The target is a DUF7226 domain-containing protein from Bacteroidales.

Target sequence: MDSIQVVKEPELPFPQADSFERVINLCELLKQKGFICKDDITQNYDFDHRQTDYYSNAAKYLGLVEVVRENQQIGCILTRNGSRIFNLPIIERQLEFVKLILAHTAFQNTLKLYFDKGNVPTKGEVVEIMKSAKLYNIDSEQTYKRRASTVISWINWILELIE

Starting binder sequence: MLTEEERKKLTEKYKKLLIQFYKSSGELSDEGLKLLKIVVDKYVMKVFEEEGYSKEDFEEFFEYLKKQ

Modelled complex:
């Protein structure tokens, strides 16, 4: 019988965004501004265009942001769930981020391994976890290694929350 | 030290917040729910300690949540 995961990985690019704080900051900016075109996001964070795509895709992966077209410009807005979360008191908001992160098998299993071994998993251990998670459109070892950095970074963000 | 009234008020606020959070957790896997509960417990304990609550206050509060 084929394995059926309780939590399915979405058919969205797996995040490559090694600063969870910047994902949060993007959403905070969108809360203030509503719609922001991608060029303005790039200028606000002193990104190049690839970094803008990485962080907007990470926010989209978590269901916080959607990419839309307004006045012939491509940009971002908060989703309904993103707006709800960013109106919560800080304690509730941080816990919603943990819930969003842990809904994804690669992050869930990496945190489990942390608690099992008592140390943050190595990049190699995270790559093995990611390979078993049936991630969308990843098929090279180098891509696994690059995205494992994001898994480790977001797990560290959770761990810093609870010290 | 917090007065008894201040402690009771803050404890009730946190109980209400956490009850609402657990009810809104959505449909995580059983493993995801276990991990989430670990993180929530540690974070709330840290917040309680920073605000001057005792471990006994936290343990009483946590037992209340288990009975929900």
């Amino acid at each position: 019988m084929d394995s059926i995961q309780v939590v399915k990985e979405p058919e969205l690019p797996f995040p490559q965004a090694d600063s969870f704080e910047r994902v949060i900051n993007l959403c905070e900016l969108l809360k203030q501004k509503g719609f922001i075109c991608k060029d303005d996001i790039t200028q606000n964070y002193d990104f190049d265009h690839r970094q803008t795509d990485y962080y907007s895709n990470a926010a989209k992966y978590l269901g916080l942001v959607e990419v839309v077209r307004e006045n012939q410009q491509i940009g971002c807005i908060l989703t309904r769930n993103g707006s709800r979360i960013f109106n919560l008191p800080i304690i509730e908001r941080q816990l919603e981020f943990v819930k969003l992160i842990l809904a994804h098998t690669a992050f869930q299993n990496t945190l489990k391994l942390y608690f099992d071994k008592g140390n943050v998993p190595t990049k190699g251990e995270v790559v093995e976890i990611m390979k078993s998670a049936k991630l969308y459109n990843i098929d090279s070892e180098q891509t696994y290694k690059r995205r494992a950095s994001t898994v480790i970074s977001w797990i560290n963000w959770i761990l810093e929350l609870i010290e | 030290m917090l007065t008894e009234e201040e402690r009771k008020k803050l404890t009730e606020k946190y109980k209400k917040l956490l009850i609402q959070f657990y009810k809104s957790s959505g449909e995580l896997s059983d493993e995801g729910l276990k991990l989430l509960k670990i993180v929530v417990d540690k974070y709330v304990m840290k917040v309680f300690e920073e605000e001057g609550y005792s471990k006994e206050d936290f343990e009483e509060f946590f037992e209340y949540l288990k009975k929900q």

Every structure described here, and every gain, loss or lack of change, is a computed estimate rather than a measurement.

What happens when E31K and L35R go into the binder's second helix? Predicted binding is greatly reduced. In the starting design, E31 rests against target K112, and L35 lies among target Q108, K112 and F115. The mutant has no reliable placement on the target, so the cause can only be inferred: it brings positive charges toward a lysine and gives up a hydrophobic partner for F115. The starting sequence remains the working design.

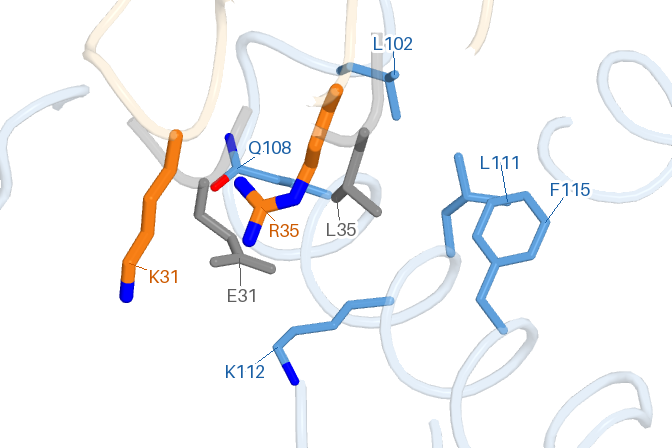
L35R and E31K are laid onto the earlier pose near target Q108, K112 and F115, with old side chains gray, new ones orange and target residues blue. These views use one predicted model apiece and draw its polar contacts as dashes; only those that persist from model to model count as bonds in the text.

How does the same helix take L36V with V40P? The pair is predicted to be very damaging and is dropped. Binder L36 normally meets target V98 and K99, and V40 meets target L95, but no dependable complex emerges for the mutant. Proline lacks the backbone NH that a helix uses for hydrogen bonding, which makes it a likely culprit, though the shorter valine at 36 may also contribute.

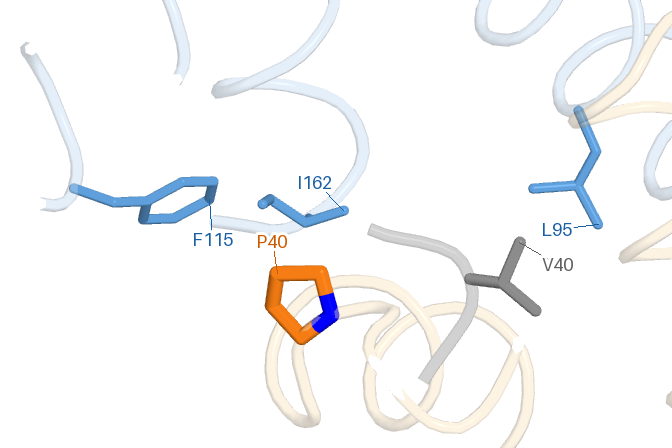
V40P is overlaid on the earlier pose with target L95, F115 and I162.

What about D30E, near the start of that helix? Predicted binding is essentially unchanged. Neither side chain keeps a contact with the target, and the extra methylene leaves the charge as it was. The working design retains D30.

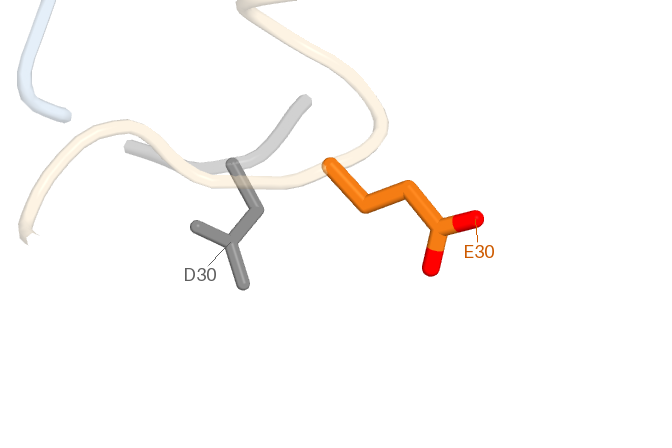
D30E is shown with no target residue near enough to draw.

What does V39Y do in the middle of the second helix? It is predicted to impair binding severely, so valine stays. Binder V39 nestles against target V98 and I158, whereas the mutant cannot be placed with confidence. This hydrophobic spot probably has too little room for a ring with a polar tip.

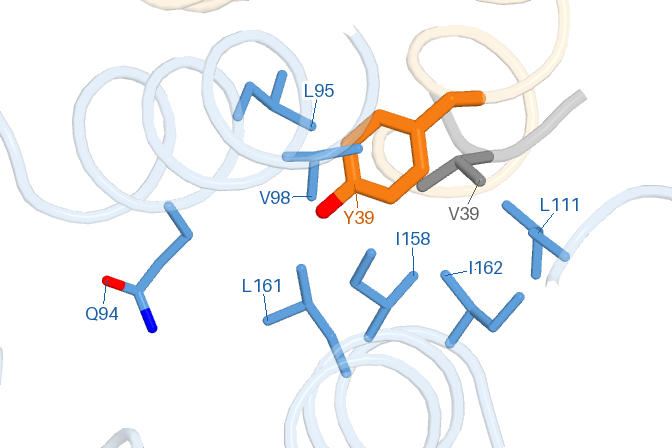
V39Y is superimposed on the earlier pose among target L95, V98, I158 and L161.

And Y43A, one turn further along? Predicted binding is improved. The tyrosine lay against target I91, Q94, L95 and L161, while alanine only grazes L95, L161 and I162. Elsewhere, binder S25 gains a hydrogen bond to target K99, and binder K46 loses its bond to the backbone of target L161. Removing the ring may let the binder settle more comfortably. Y43A joins the working design.

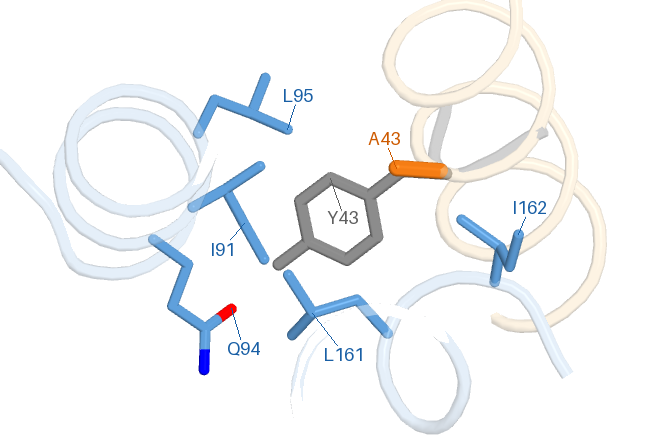
Y43A is shown beside target I91, Q94, L95, L161 and I162.

How do G32Q and K46D, toward opposite ends of the second helix, fare together? The mutant is far inferior by the score and is discarded. In the working design, G32 brushes target Q108, while K46 now hydrogen bonds to the backbone of target E160 and leans on I162 and E163. With no trustworthy model of the mutant complex, two guesses stay open: glutamine crowds a tight space, or aspartate is repelled by the target's glutamates.

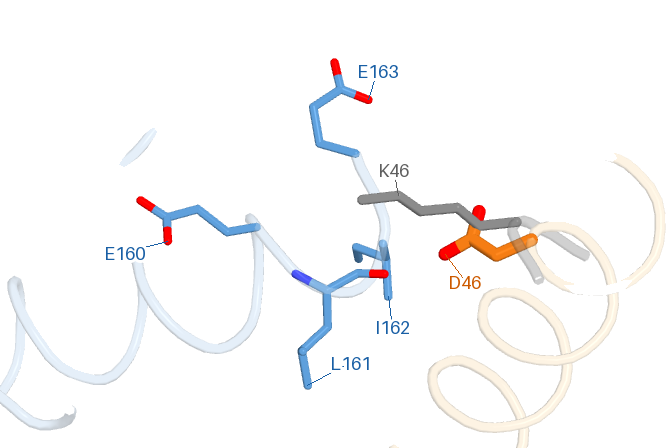
K46D is placed on the earlier pose next to target E160, L161, I162 and E163.

What if each helix receives a methionine, through L17M and K46M? Predicted binding is sharply reduced, and neither is kept. Binder L17 touched target E92, but M17 finds no lasting partner. M46 still reaches target I162, yet loses the contact with E163 and the hydrogen bond to the E160 backbone, which a methionine side chain cannot donate. Either substitution could account for the drop.

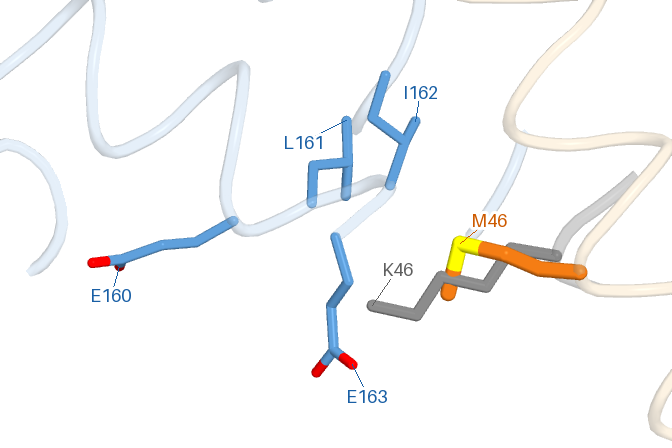
K46M is shown alongside target E160, L161, I162 and E163.

What comes of pairing Y22W in the first helix with V39F in the second? The combination is predicted to be highly damaging and is set aside. Binder Y22 has no stable target contact, V39 sits against target V98 and I158, and the mutant's placement is uncertain. The resemblance to V39Y suggests that a ring is too bulky here even without a hydroxyl, although tryptophan could also disturb the binder itself.

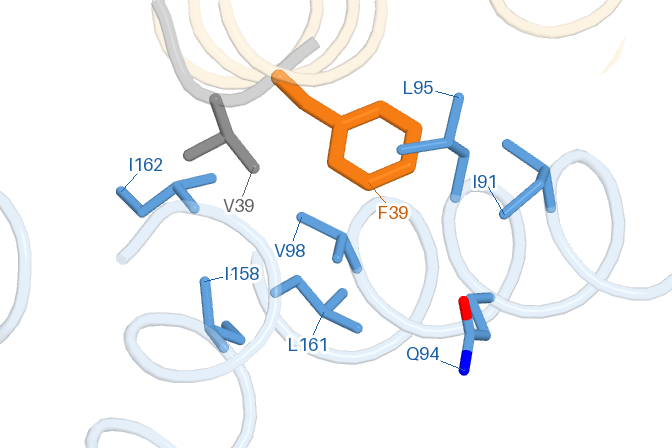
V39F is overlaid on the earlier pose among target L95, V98, I158 and L161.

How does S24E, at the end of the first helix, affect things? It is predicted to impair binding, so the working design keeps serine. S24 hydrogen bonds to target K99. Glutamate makes a backbone hydrogen bond and a salt bridge with that lysine, but also approaches the negative target E96, while binder F21 and S25 lose their hydrogen bonds to K99. In this pose, the repulsion and lost bonds may outweigh the salt bridge.

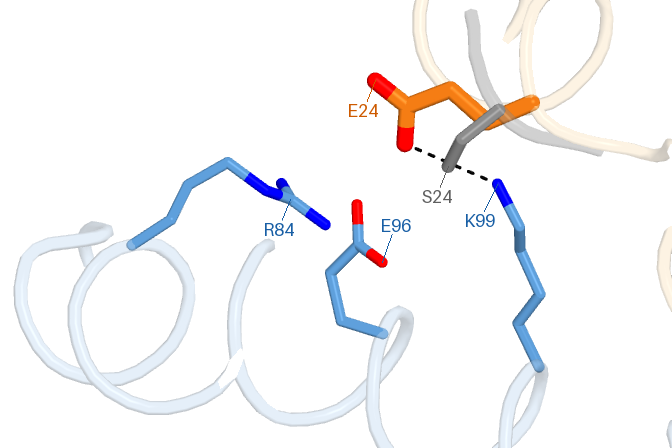
S24E is shown with target R84, E96 and K99.

What does L28Y do in the loop between the helices? Predicted binding is reduced, and leucine stays. L28 rests on target A103; tyrosine keeps that contact, leans on target K99 and hydrogen bonds to its backbone. Binder E31 also gains a salt bridge with target K112. However, binder F21 parts from target E96, L36 parts from target V98, and S25 loses its bond to K99. Accommodating the ring seems to cost more than it brings.

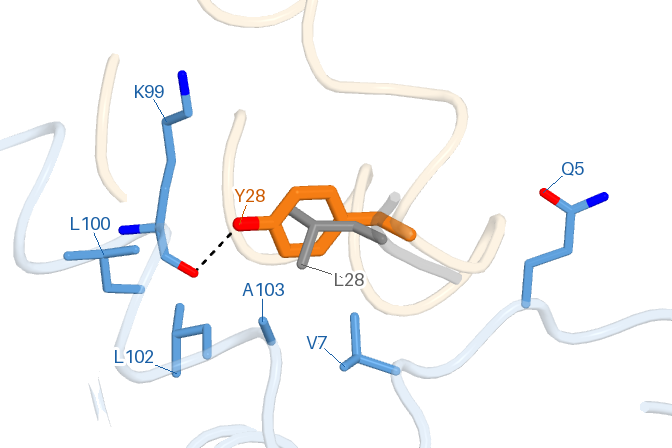
L28Y is shown near target Q5, K99, L102 and A103.

How about S29N in the loop, together with L33K in the second helix? This mutant is superior by the score. Asparagine preserves serine's hydrogen bond to target Q108, and position 33 has no persistent target contact either way. Binder F21 gains contact with target E92 and L28 with target K99, while F21 and S25 give up their interactions with K99. Lysine may suit a site off the interface better than leucine, but the contacts offer no clear explanation. Both substitutions are carried forward.

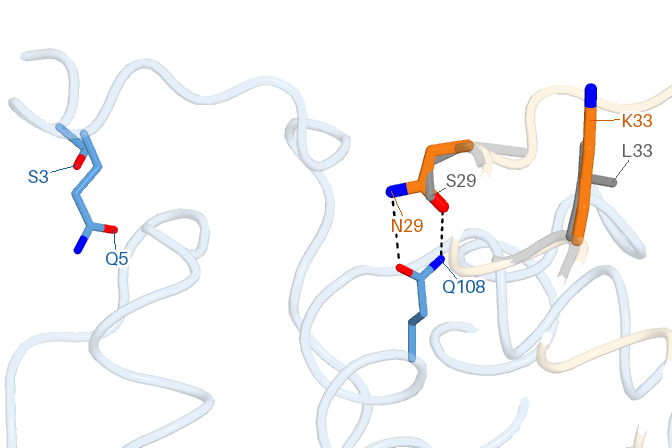
S29N and L33K are shown with target S3, Q5 and Q108.

What follows from S24Y in the first helix and L36I in the second? Predicted binding is greatly reduced, and both are left behind. Tyrosine lies against target K99, which serine only skimmed, and isoleucine keeps leucine's contacts with target V98 and K99. The visible loss is at binder F21, which separates from target E92 and E96. The added ring or isoleucine's branching near the backbone might shift the helices, though the contacts hardly explain so large an effect.

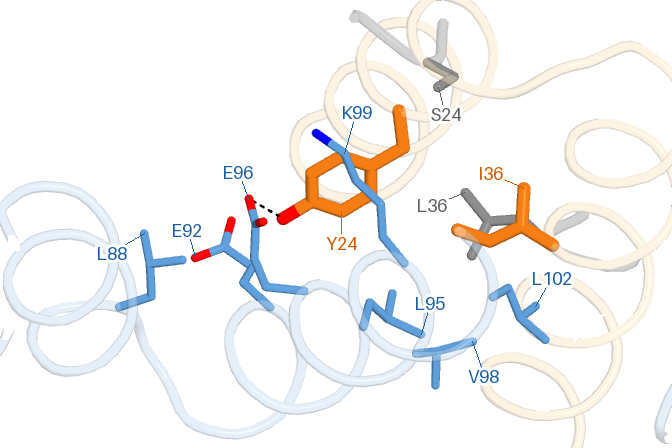
L36I and S24Y are shown near target E92, E96, V98 and K99.

What do L28M in the loop and A43M in the second helix bring? They are predicted to impair binding and are not adopted. Binder L28 sat firmly on target K99 and A103, whereas methionine only brushes target Q5, L102, A103 and Q108. M43 reaches further than alanine, to target I91 and Q94, but its contacts remain faint. Binder S24 settles against K99, while F21 loses target E92, L95 and E96. Looser packing is a plausible cause.

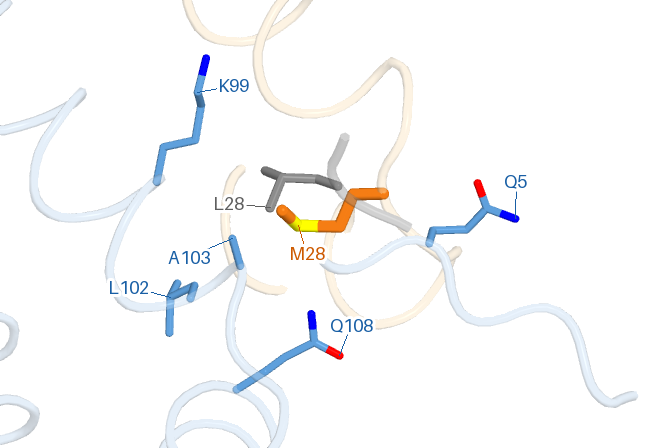
L28M is shown among target Q5, K99, L102, A103 and Q108.

What if F21H in the first helix accompanies N29S in the loop? The result is inferior by the score, so the working design stands. Histidine meets the same target residues as phenylalanine, E92, L95 and E96, and serine still bonds to target Q108. Binder K46 loses a hydrogen bond to the backbone of target E163. The more polar ring may be a poorer partner for L95, but its effect cannot be separated from the return to serine.

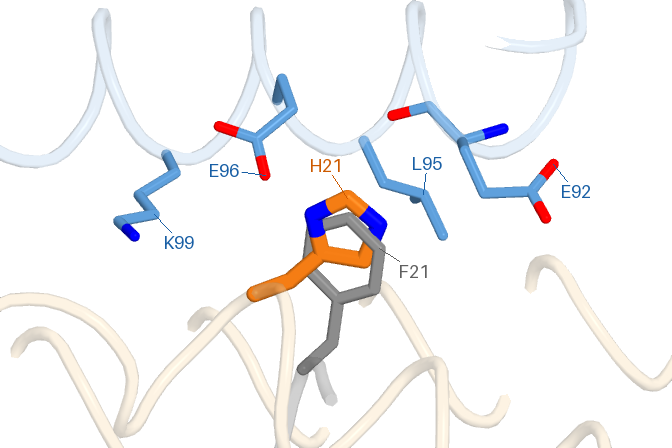
F21H is shown against target E92, L95, E96 and K99.

How do S24E and D30E, on either side of the loop, behave together? They are predicted to improve binding, and both enter the working design. S24 lightly touched target K99, but neither glutamate holds a steady target contact. Binder L17 gains target L95, and F21 and S25 come to rest on K99, although F21 leaves target E92. Earlier, S24E alone was unfavorable and D30E neutral. E24 now shows no close approach to target E96, so the pairing, or the presence of N29 and K33, may spare it that repulsion.

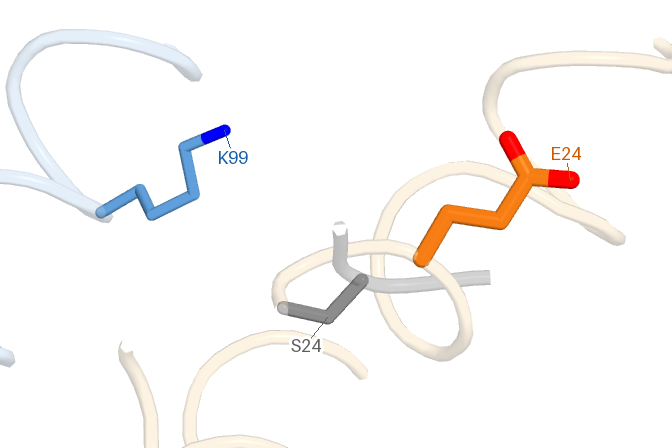
S24E is shown with target K99.

What is the effect of L17I in the first helix with A43Y in the second? Predicted binding is reduced, and the pair is rejected. Isoleucine keeps target E92 but trades L95 for I91. Tyrosine presses on target I91, Q94, L95 and L161, where alanine made only light contact. Binder Q20 gains a hydrogen bond to target E96, F21 meets target E92 and N29 meets target V6, yet binder F21, S25 and E27 all stop packing against target K99. This fits the earlier preference for alanine at 43, though L17I may share the blame.

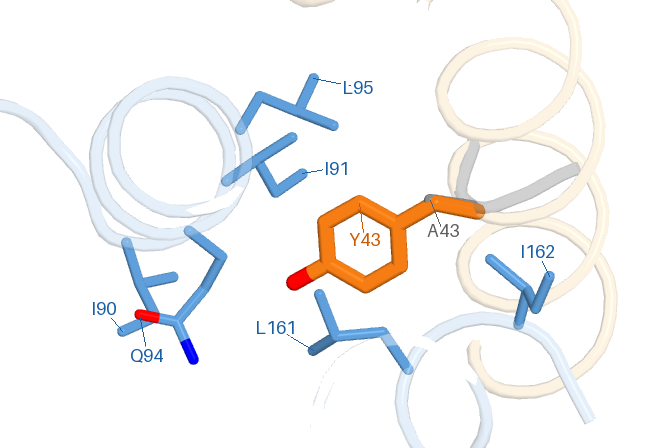
A43Y is shown beside target I91, Q94, L95 and L161.

The best design overall carries S24E, S29N, D30E, L33K and Y43A. Its predicted binding is greatly improved over the start, and its interface is modelled with confidence.

Final binder sequence: MLTEEERKKLTEKYKKLLIQFYKESGELNEEGKKLLKIVVDKAVMKVFEEEGYSKEDFEEFFEYLKKQ

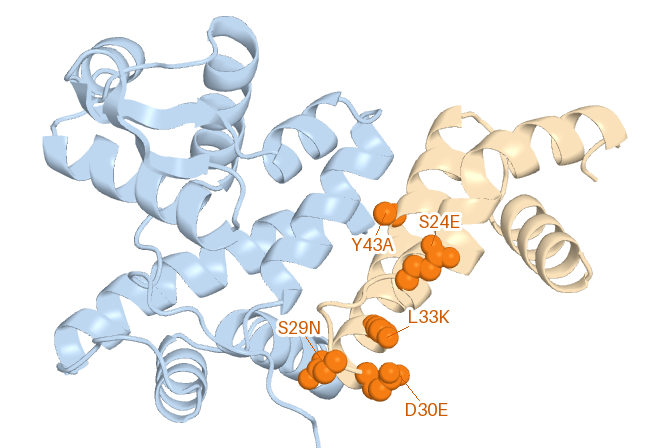
The whole final complex is shown with the target pale blue, the binder pale orange and the side chains that differ from the start as orange spheres.

For this target, the predictions favor an aliphatic face on the binder's second helix: L35 and I38 against target F115, L36 and V39 around target V98, V40 on target L95 and V47 on target I91. From the first helix, L17 and F21 add hydrophobic cover for L95. In the loop, L28 fits against target K99, L102 and A103, acidic E27 pairs with K99, and polar N29 hydrogen bonds to target Q108. Lysine is favored at binder position 46, where it bonds to the backbone of target E160 and E163.

The predictions also favor keeping the binder small at 43 and compact at 39. They argue against aromatic rings at 28, 39 and 43 and, less certainly because the substitutions came in pairs, against proline at 40, positive charges facing target K112, and replacing K46. Positions with little direct contact, such as 24, 30 and 33, can carry charged side chains, but are best judged in combination, since the same substitution can fare differently as its neighbors change.